# Side-chain changes in a minibinder against a bacterial HEPN domain protein

The binder covers a mixed surface on its target, a bacterial HEPN domain-containing protein. One part is a β-strand with exposed backbone and aromatic and aliphatic side chains. Beside it lies a hydrophobic helical patch bordered by charged residues. The 64-residue binder meets this surface with its second and third helices.

Target sequence: MVTLKEAKEVAKRLIEEIEPEALIVFGSVAREGKGEDLDLLIVTDKKEDTVKKALKPFYHQFAIDYLTVTAKTLDEEFKKGSPFLRLIQREGRALYMKDSLRQWRELALEDFAQARYLFEGGYWRGVCFNAQQAMEKAIKAELLARGWELERIHNIRRLLTITKDYGISLKIEDEDMDFIDAIYRGRYPAEEGLLPLKTPSREDAERALRIAESLLSQLNLL

Starting binder sequence: MTVEEIISQIDKVLAPLEPGDPDYKKYFSEAFSVLSEIQKSGLSDEDIKAIFEFLDEKIERALQ

Folding the sequences together gives this model.
């Protein structure tokens, strides 16, 4: 019996070993969340032998039916209106999309660059806000690339809890998570009543930048 | 193995498929399994394109 959990484990291995452009599960695992076989479309320029080696740890656990195709070929056949690929697209579920990851990572890097620019100008509140936004976007990039459906979540602690379900390992101290989440909440009065909005100091801005830099580095953005 | 031989093997799996067949997904699942086994011995980009064109033609028939 193969479930989406096993499918995500296979995806994690493939991402690490071959850095594919996309991984799409289809068949009963995609439709029903379980099945006898894992059916995969692996979008990659890597040679078949490389893909086989990456999948070797799973050969004796469950059957994997897969097809490798280049991104160029896949794009060409989609543009022709391929009914076969539309069937896979309609019934499939993206386990990984490198282009989505790239787009969101670029947005995260832009926010981080803005935080650093604002630091040179002494705009400490802006530094903290953009550092938090960079972290939020970087985490969401990894989740969305792995098939997470976008949610309106700004809380870093909550996002980090979700990452555990998607095979993403990130290390951040509890007090740093609390600090970063306090920055985001500091944009608005507390719901339990009016609380003074603390003006971030230079030290707060430096701390926010270090936490963001550490997280982005763990995700290989920096 | 030639692309014609590969297509012939996939065509055997799809041979019972009739226009409007409600079970067409079952046949294409079987065809995919056959293609997956053949690919493990290597396929070129041109082979993959030819196989996709063949599958496209069969799906178009099935969806009528």
């Amino acid at each position: 019996m193969v479930t989406l959990k096993e499918a995500k484990e296979v995806a994690k291995r493939l991402i690490e070993e071959i850095e594919p452009e996309a991984l799409i599960v289809f068949g009963s695992v995609a439709r029903e969340g379980k099945g006898e076989d894992l059916d995969l479309l692996i979008v990659t320029d890597k040679k078949e032998d490389t893909v086989k080696k990456a999948l070797k740890p799973f050969y004796h656990q469950f059957a994997i039916d897969y097809l490798t195709v280049t991104a160029k070929t896949l794009d060409e056949e989609f543009k022709k209106g391929s009914p076969f690929l539309r069937l896979i697209q309609r019934e499939g579920r993206a386990l990984y999309m490198k282009d989505s990851l790239r787009q969101w990572r670029e947005l995260a890097l832009e926010d981080f660059a803005q935080a650093r620019y604002l630091f040179e100008g002494g705009y400490w509140r802006g530094v903290c806000f953009n550092a938090q936004q960079a972290m939020e976007k970087a985490i969401k990039a990894e989740l969305l690339a792995r098939g997470w459906e976008l949610e309106r979540i700004h809380n870093i602690r909550r996002l980090l809890t979700i990452t555990k379900d998607y095979g993403i390992s990130l290390k951040i101290e509890d007090e740093d998570m609390d600090f970063i989440d306090a920055i985001y909440r500091g944009r608005y009065p507390a719901e339990e009543g009016l609380l003074p909005l603390k003006t971030p100091s230079r030290e707060d801005a430096e701390r926010a930048l270090r936490i963001a830099e550490s997280l982005l580095s763990q995700l290989n953005l920096l | 193995m030639t692309v014609e031989e590969i297509i012939s093997q996939i065509d055997k799996v799809l041979a019972p498929l009739e226009p409007g067949d409600p079970d067409y997904k079952k046949y294409f699942s079987e065809a995919f399994s056959v293609l997956s086994e053949i690919q493990k011995s290597g396929l070129s980009d041109e082979d993959i394109k030819a196989i996709f064109e063949f599958l496209d033609e069969k799906i178009e028939r099935a969806l009528q």

All structures are computed, and the effect of each change is inferred from a predicted interface rather than measured. Each trial modifies the template, the best design up to that point, and is compared with it. Residues belong to the binder unless assigned to the target.

## 1. Phe32→Glu

Phe32→Glu is expected to reduce affinity. In the template, this helix 2 phenylalanine rests against target Phe26, Asp65, Tyr66 and Leu67. The variant has no reliable predicted pose. A carboxylate is probably a poor match for a largely hydrophobic site that already includes an aspartate.

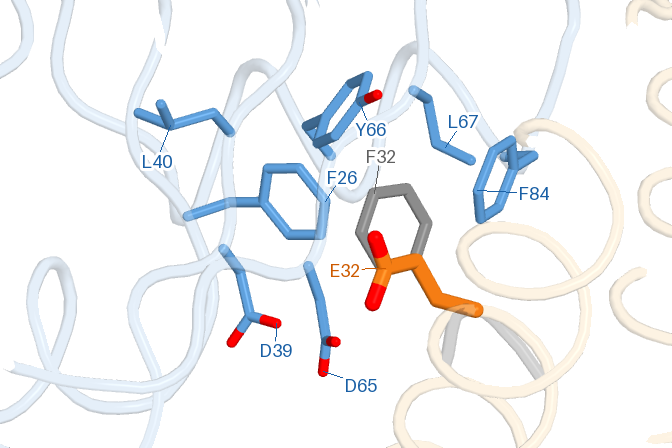
Phe32→Glu near target Phe26, Asp65, Tyr66 and Leu67, with the old side chain gray, the new one orange and target residues blue. In every panel, a dashed line is a polar contact in that particular model; only those that persist from model to model count as bonds in the text.

## 2. Phe32→Gly

Phe32→Gly ranks lower, and again the binder cannot be placed with confidence. Glycine adds no charge, which suggests that losing the ring's packing is damaging in itself, although glycine may also weaken the helix.

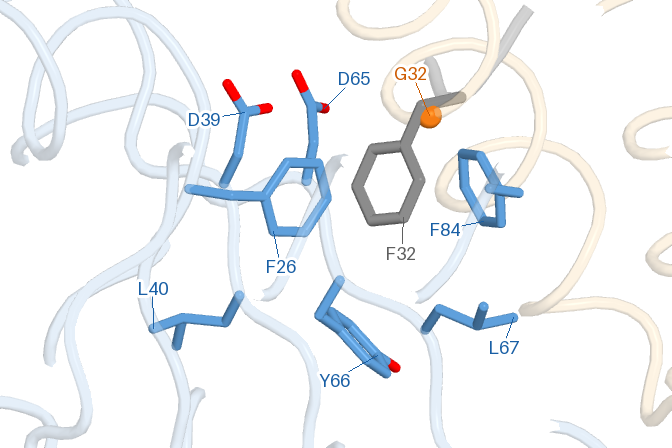
Phe32→Gly with target Phe26, Asp65, Tyr66 and Leu67.

## 3. Ser33→Gly

Ser33→Gly leaves the ranking essentially unchanged. The serine, in helix 2, hydrogen-bonds to target Asp65, whereas glycine only grazes that residue. The bond appears dispensable, perhaps because water can replace it. The template keeps serine.

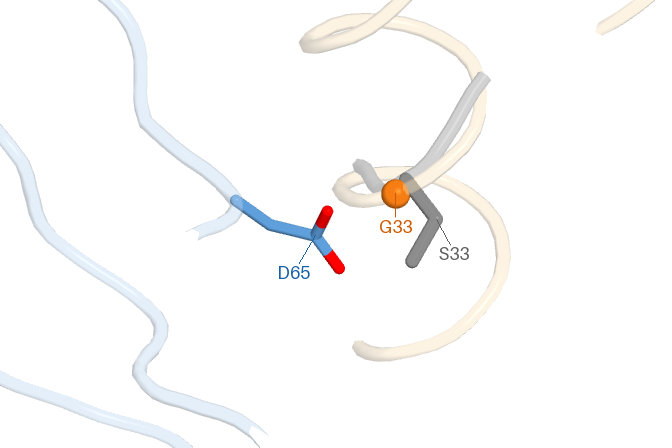
Ser33→Gly beside target Asp65.

## 4. Tyr24→Met

With Tyr24→Met, predicted affinity stays about the same. The tyrosine, early in helix 2, lies against target Leu87, while methionine finds no lasting contact. Tyrosine's packing therefore seems to contribute little, and the change is not kept.

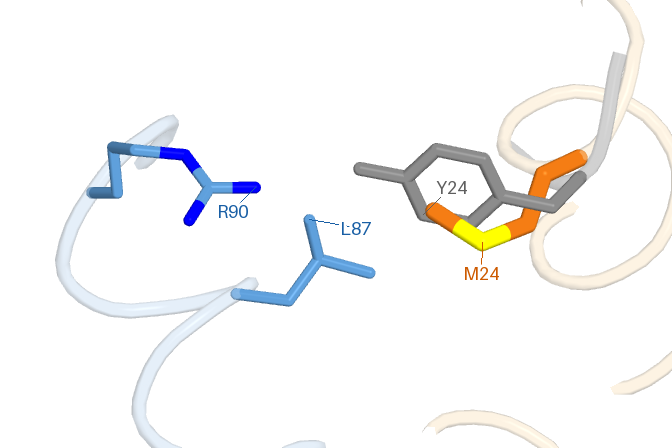
Tyr24→Met near target Leu87 and Arg90.

## 5. Phe52→Leu

Phe52→Leu is expected to enhance affinity and enters the template. The helix 3 phenylalanine touches target Leu67, Glu77, Phe84 and Leu85, but of these leucine packs only against Phe84. Elsewhere, Gln39 gains a hydrogen bond to the backbone of target Tyr66, and Tyr24 loses its packing against target Leu87. The smaller side chain may let the helices settle more favorably, a benefit that its own contacts do not reveal.

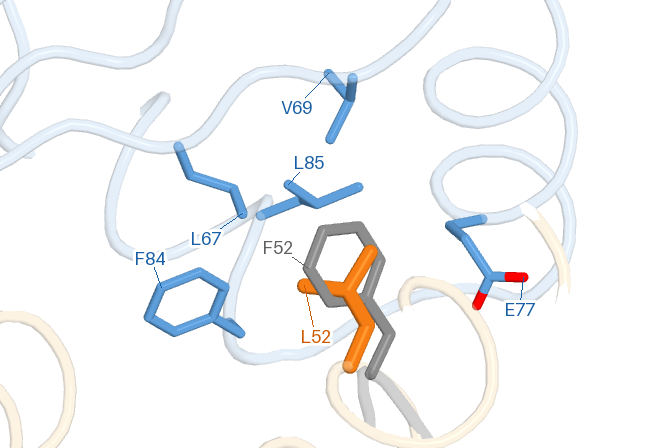
Phe52→Leu among target Leu67, Val69, Glu77, Phe84 and Leu85.

## 6. Lys25→Ala + Asp56→Gly

The pair Lys25→Ala + Asp56→Gly ranks lower. Lys25, in helix 2, forms a salt bridge with target Glu91. Asp56, in helix 3, packs against target Ser82 and Pro83 and hydrogen-bonds to Ser82 and the Phe84 backbone.

The small replacements scarcely reach the target. Tyr24 gains a hydrogen bond to target Glu91 and Ile59 gains contact with target Leu87, but these apparently do not compensate. The loss cannot be assigned to either change alone.

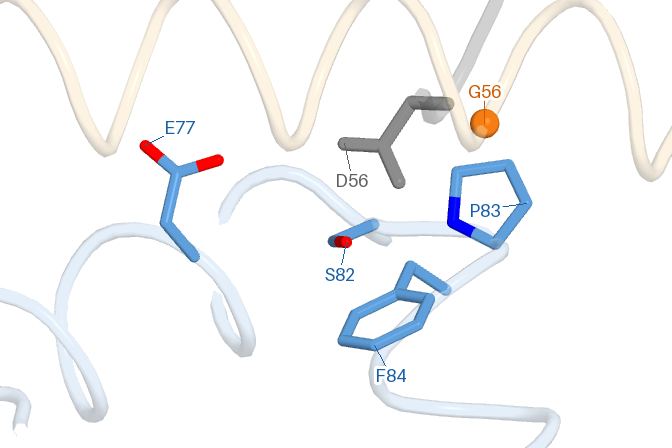
Asp56→Gly near target Glu77, Ser82, Pro83 and Phe84.

## 7. Lys12→Glu

Lys12→Glu has no evident effect on the ranking and is not adopted. Neither side chain makes a persistent target contact from this position in helix 1, which probably explains why charge reversal is tolerated. The hydrogen bond from Gln39 to target Thr68 drops out without apparent cost.

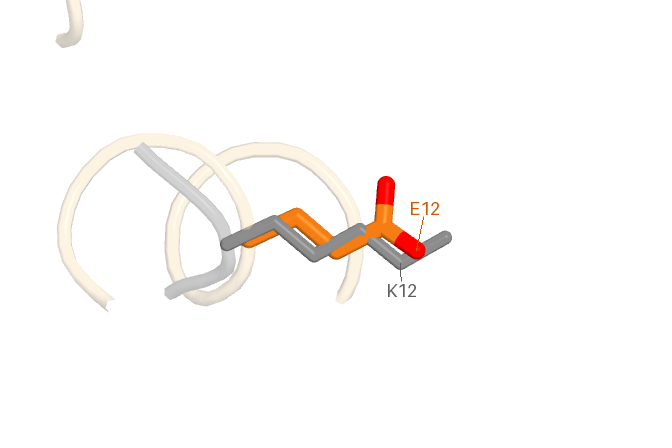
Lys12→Glu, with no target residue near enough to be drawn.

## 8. Asp45→Glu

For Asp45→Glu, the ranking holds level. The helix 3 aspartate hydrogen-bonds to target Thr73. The longer glutamate retains this bond and also packs against and hydrogen-bonds to target Thr70, while Gln39 loses its bond to target Thr68. The extra reach brings no net predicted benefit, so aspartate stays.

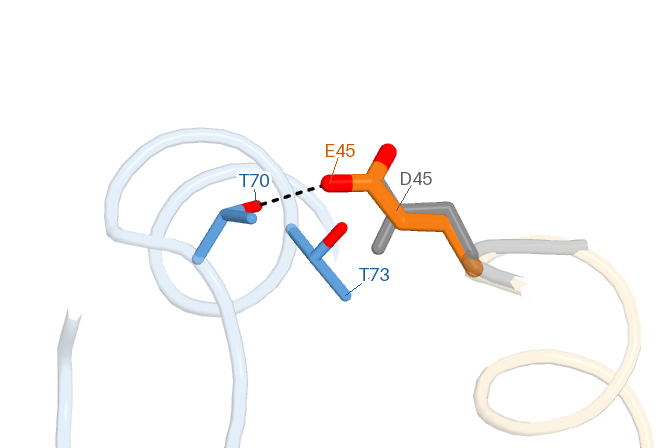
Asp45→Glu beside target Thr70 and Thr73.

## 9. Ser36→Ile + Lys40→Trp

Ser36→Ile + Lys40→Trp is expected to reduce affinity sharply. Both positions face the target strand from helix 2. Ser36 fits against target Asp65 and Tyr66 and hydrogen-bonds to the Tyr66 backbone. Lys40 lies against the same tyrosine and makes a backbone hydrogen bond with target Lys52.

No dependable pose emerges for the variant. Isoleucine removes the hydroxyl, and both replacements add bulk that could crowd the strand, but their effects cannot be separated.

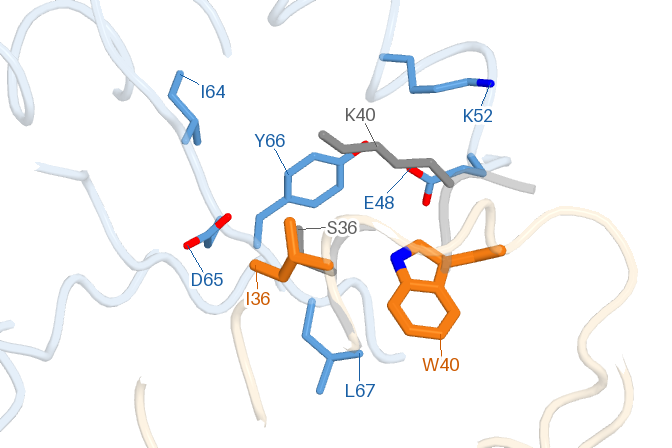
Ser36→Ile + Lys40→Trp laid onto the template's pose, near target Lys52, Asp65 and Tyr66.

## 10. Lys49→Glu

Lys49→Glu lowers the ranking. The helix 3 lysine packs against target Thr73 and forms a salt bridge with target Glu76. Glutamate instead puts a negative charge near target Glu76 and Glu77. Exchanging attraction for repulsion at this acidic patch is the likely cause.

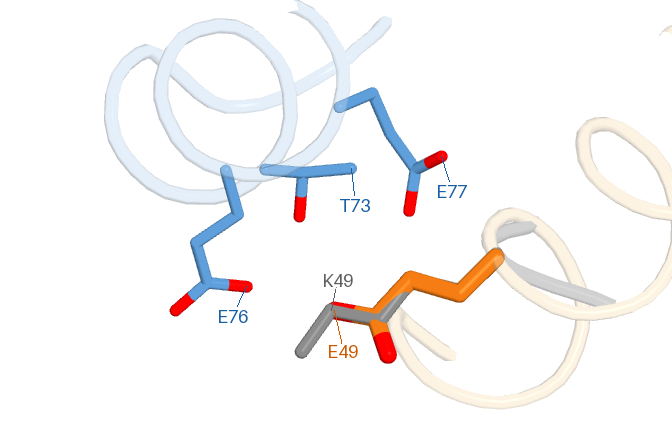
Lys49→Glu facing target Thr73, Glu76 and Glu77.

## 11. Lys25→Gly

Lys25→Gly ranks far lower, and the binder's placement becomes uncertain. Glycine removes both the packing and the salt bridge with target Glu91. Alanine also lacks that bridge, yet the variant in trial 6 retains a pose, so glycine's flexibility within helix 2 may add to the loss.

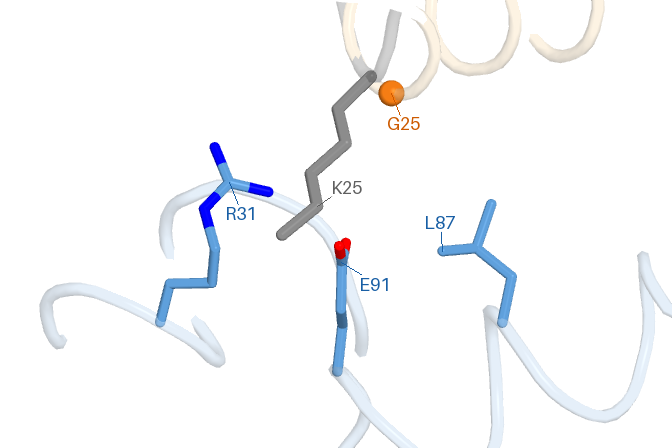
Lys25→Gly near target Arg31, Leu87 and Glu91.

## 12. Lys25→Arg

Predicted affinity is enhanced by Lys25→Arg, which is carried forward. Arginine preserves the salt bridge with target Glu91 and adds packing against target Arg31, although Gln39 loses a hydrogen bond to target Thr68. The arginines share a charge, but their flat guanidinium groups can stack, particularly near a carboxylate. Such an arrangement could explain the gain.

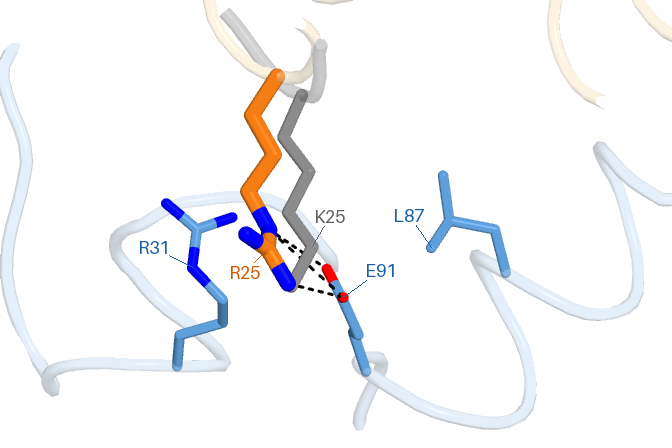
Lys25→Arg with target Arg31, Leu87 and Glu91.

## 13. Tyr24→Trp

Tyr24→Trp ranks higher and joins the template. By this stage the tyrosine only brushes target Leu87, Arg90 and Glu91, whereas tryptophan packs against Leu87. The larger ring plausibly spans a gap that tyrosine and methionine both fill poorly.

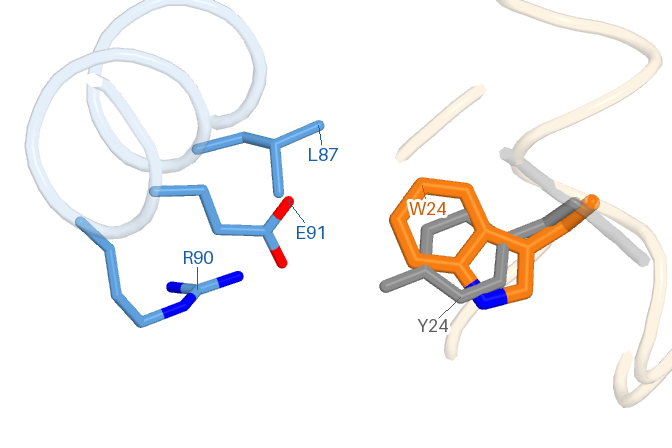
Tyr24→Trp beside target Leu87, Arg90 and Glu91.

## 14. Gln39→His

A large reduction in affinity is expected from Gln39→His. The helix 2 glutamine hydrogen-bonds to the backbone of target Tyr66 and Thr68 and packs against Tyr66 and Leu67. Histidine keeps the packing but loses the bonds. A flexible amide can donate and accept hydrogen bonds along an exposed strand, and the shorter, rigid imidazole probably cannot match that geometry.

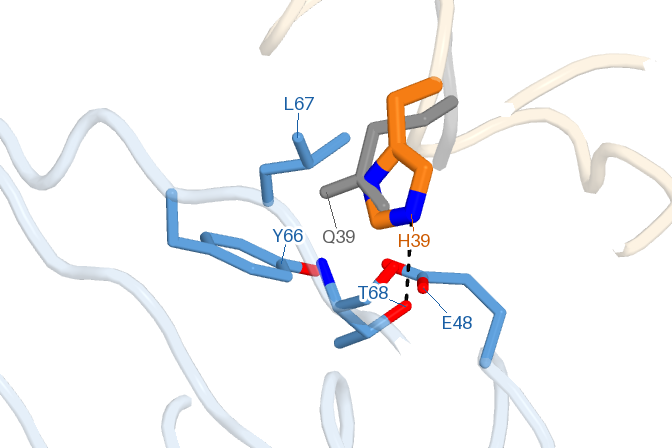
Gln39→His near target Glu48, Tyr66, Leu67 and Thr68.

## 15. Asp23→Asn + Ile59→Leu

Together, Asp23→Asn + Ile59→Leu are expected to enhance affinity, and both are kept. Position 23 lies in a loop and has no stable target contact before or after. In helix 3, Ile59 packs against target Pro83 and Phe84, and leucine extends this contact to Leu87. Broader hydrophobic coverage is a plausible explanation, but removing the loop's negative charge may also matter, and neither change is tested alone.

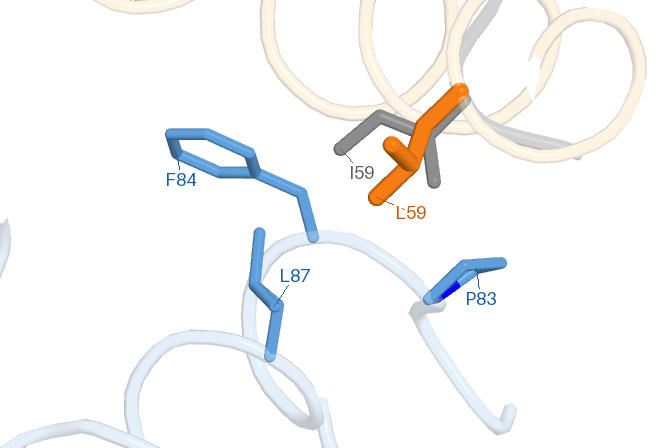
Ile59→Leu against target Pro83, Phe84 and Leu87.

## 16. Phe32→Val

The Phe32→Val variant ranks below the template. Valine keeps contact with target Phe26 and Leu67 and gains Phe84, but gives up target Asp39, Asp65 and Tyr66. Asp45 gains hydrogen bonds to target Thr70 and Thr73, while Gln39 stops packing against target Tyr66. Unlike glutamate and glycine in the earlier template, valine supports a defined pose, yet it seems too small to cover the site.

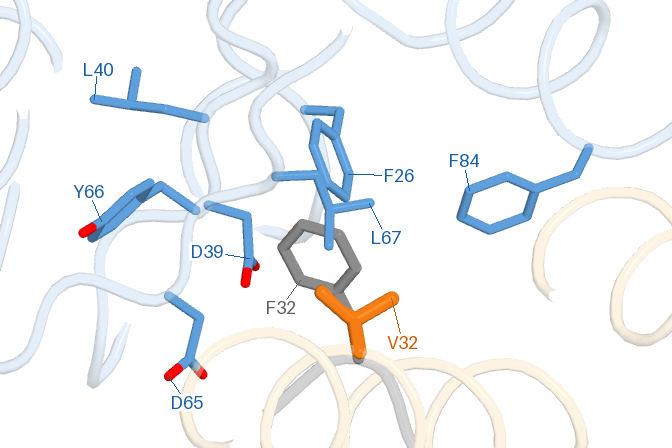
Phe32→Val among target Phe26, Asp39, Asp65, Tyr66, Leu67 and Phe84.

## 17. Lys40→Glu + Leu55→Ile

Lys40→Glu + Leu55→Ile ranks much lower. Glutamate loses the lysine's packing against target Tyr66 and its backbone hydrogen bond, making only marginal contact with target Glu48 and Lys52. At position 55 in helix 3, isoleucine packs against target Phe84 just as leucine does.

Other contacts shift too. Phe32, Gln39 and Asp45 gain contacts with target Phe84, Glu48 and Thr70, respectively, while Ser36 loses packing with target Tyr66 and Leu59 with target Leu87. The local losses point toward position 40, but isoleucine's branching could also disturb the fit.

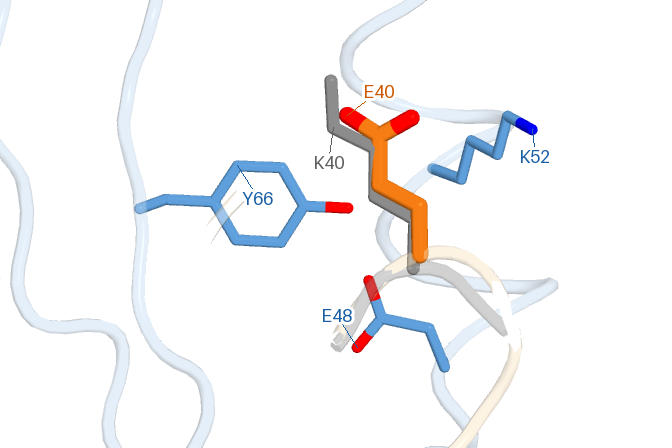
Lys40→Glu near target Glu48, Lys52 and Tyr66.

## 18. Lys49→Asn + Asp56→Leu

Affinity is expected to fall steeply with Lys49→Asn + Asp56→Leu, and the predicted pose is unreliable. Asparagine cannot reproduce the lysine's salt bridge to target Glu76. Leucine cannot accept the hydrogen bonds that aspartate makes with target Ser82 and the Phe84 backbone, though it removes a like charge near target Glu77. Either loss, or both, could be responsible.

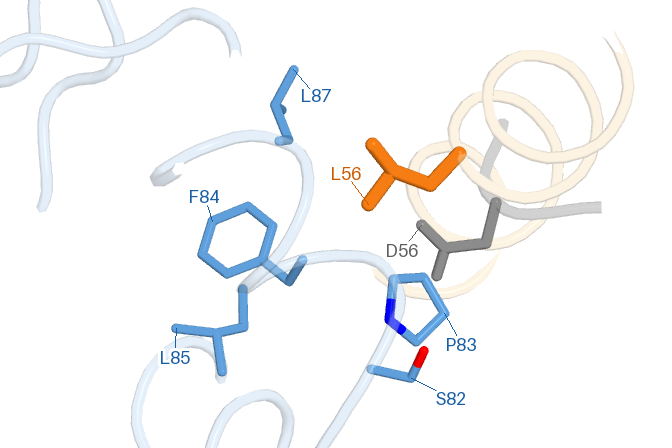
Asp56→Leu near target Ser82, Pro83, Phe84, Leu85 and Leu87.

## The final design and what the target favors

The best design comes from trial 15 and carries Asp23→Asn + Tyr24→Trp + Lys25→Arg + Phe52→Leu + Ile59→Leu. It ranks far above the starting design, and its interface is predicted with confidence.

Final binder sequence: MTVEEIISQIDKVLAPLEPGDPNWRKYFSEAFSVLSEIQKSGLSDEDIKAILEFLDEKLERALQ

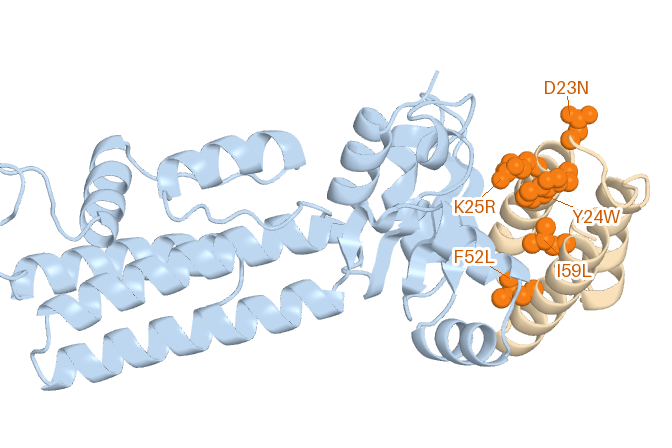
The final complex, with the target pale blue, the binder pale orange and side chains that differ from the start as orange spheres.

Along the target strand, the predictions favor a large hydrophobic ring at binder position 32 and a glutamine at 39 that bonds to the target backbone. Ser36 and Lys40 also appear worth keeping, although each is changed only as part of a pair.

On the patch formed by target Pro83, Phe84 and Leu87, shape seems to matter more than size. The predictions prefer leucine to phenylalanine at binder position 52 and tryptophan to tyrosine at 24, and the best design has leucines at 55 and 59. Around the patch, they favor Arg25 opposite target Glu91 and Lys49 opposite target Glu76. Asp56 supplies hydrogen bonds to target Ser82 and the Phe84 backbone, with support again only from paired changes.

Binder positions 12, 33 and 45 tolerate the changes tried. The predictions argue against small or acidic residues at 32, glycine at 25, histidine at 39, negative charge at 49, and added bulk at 36 and 40 together.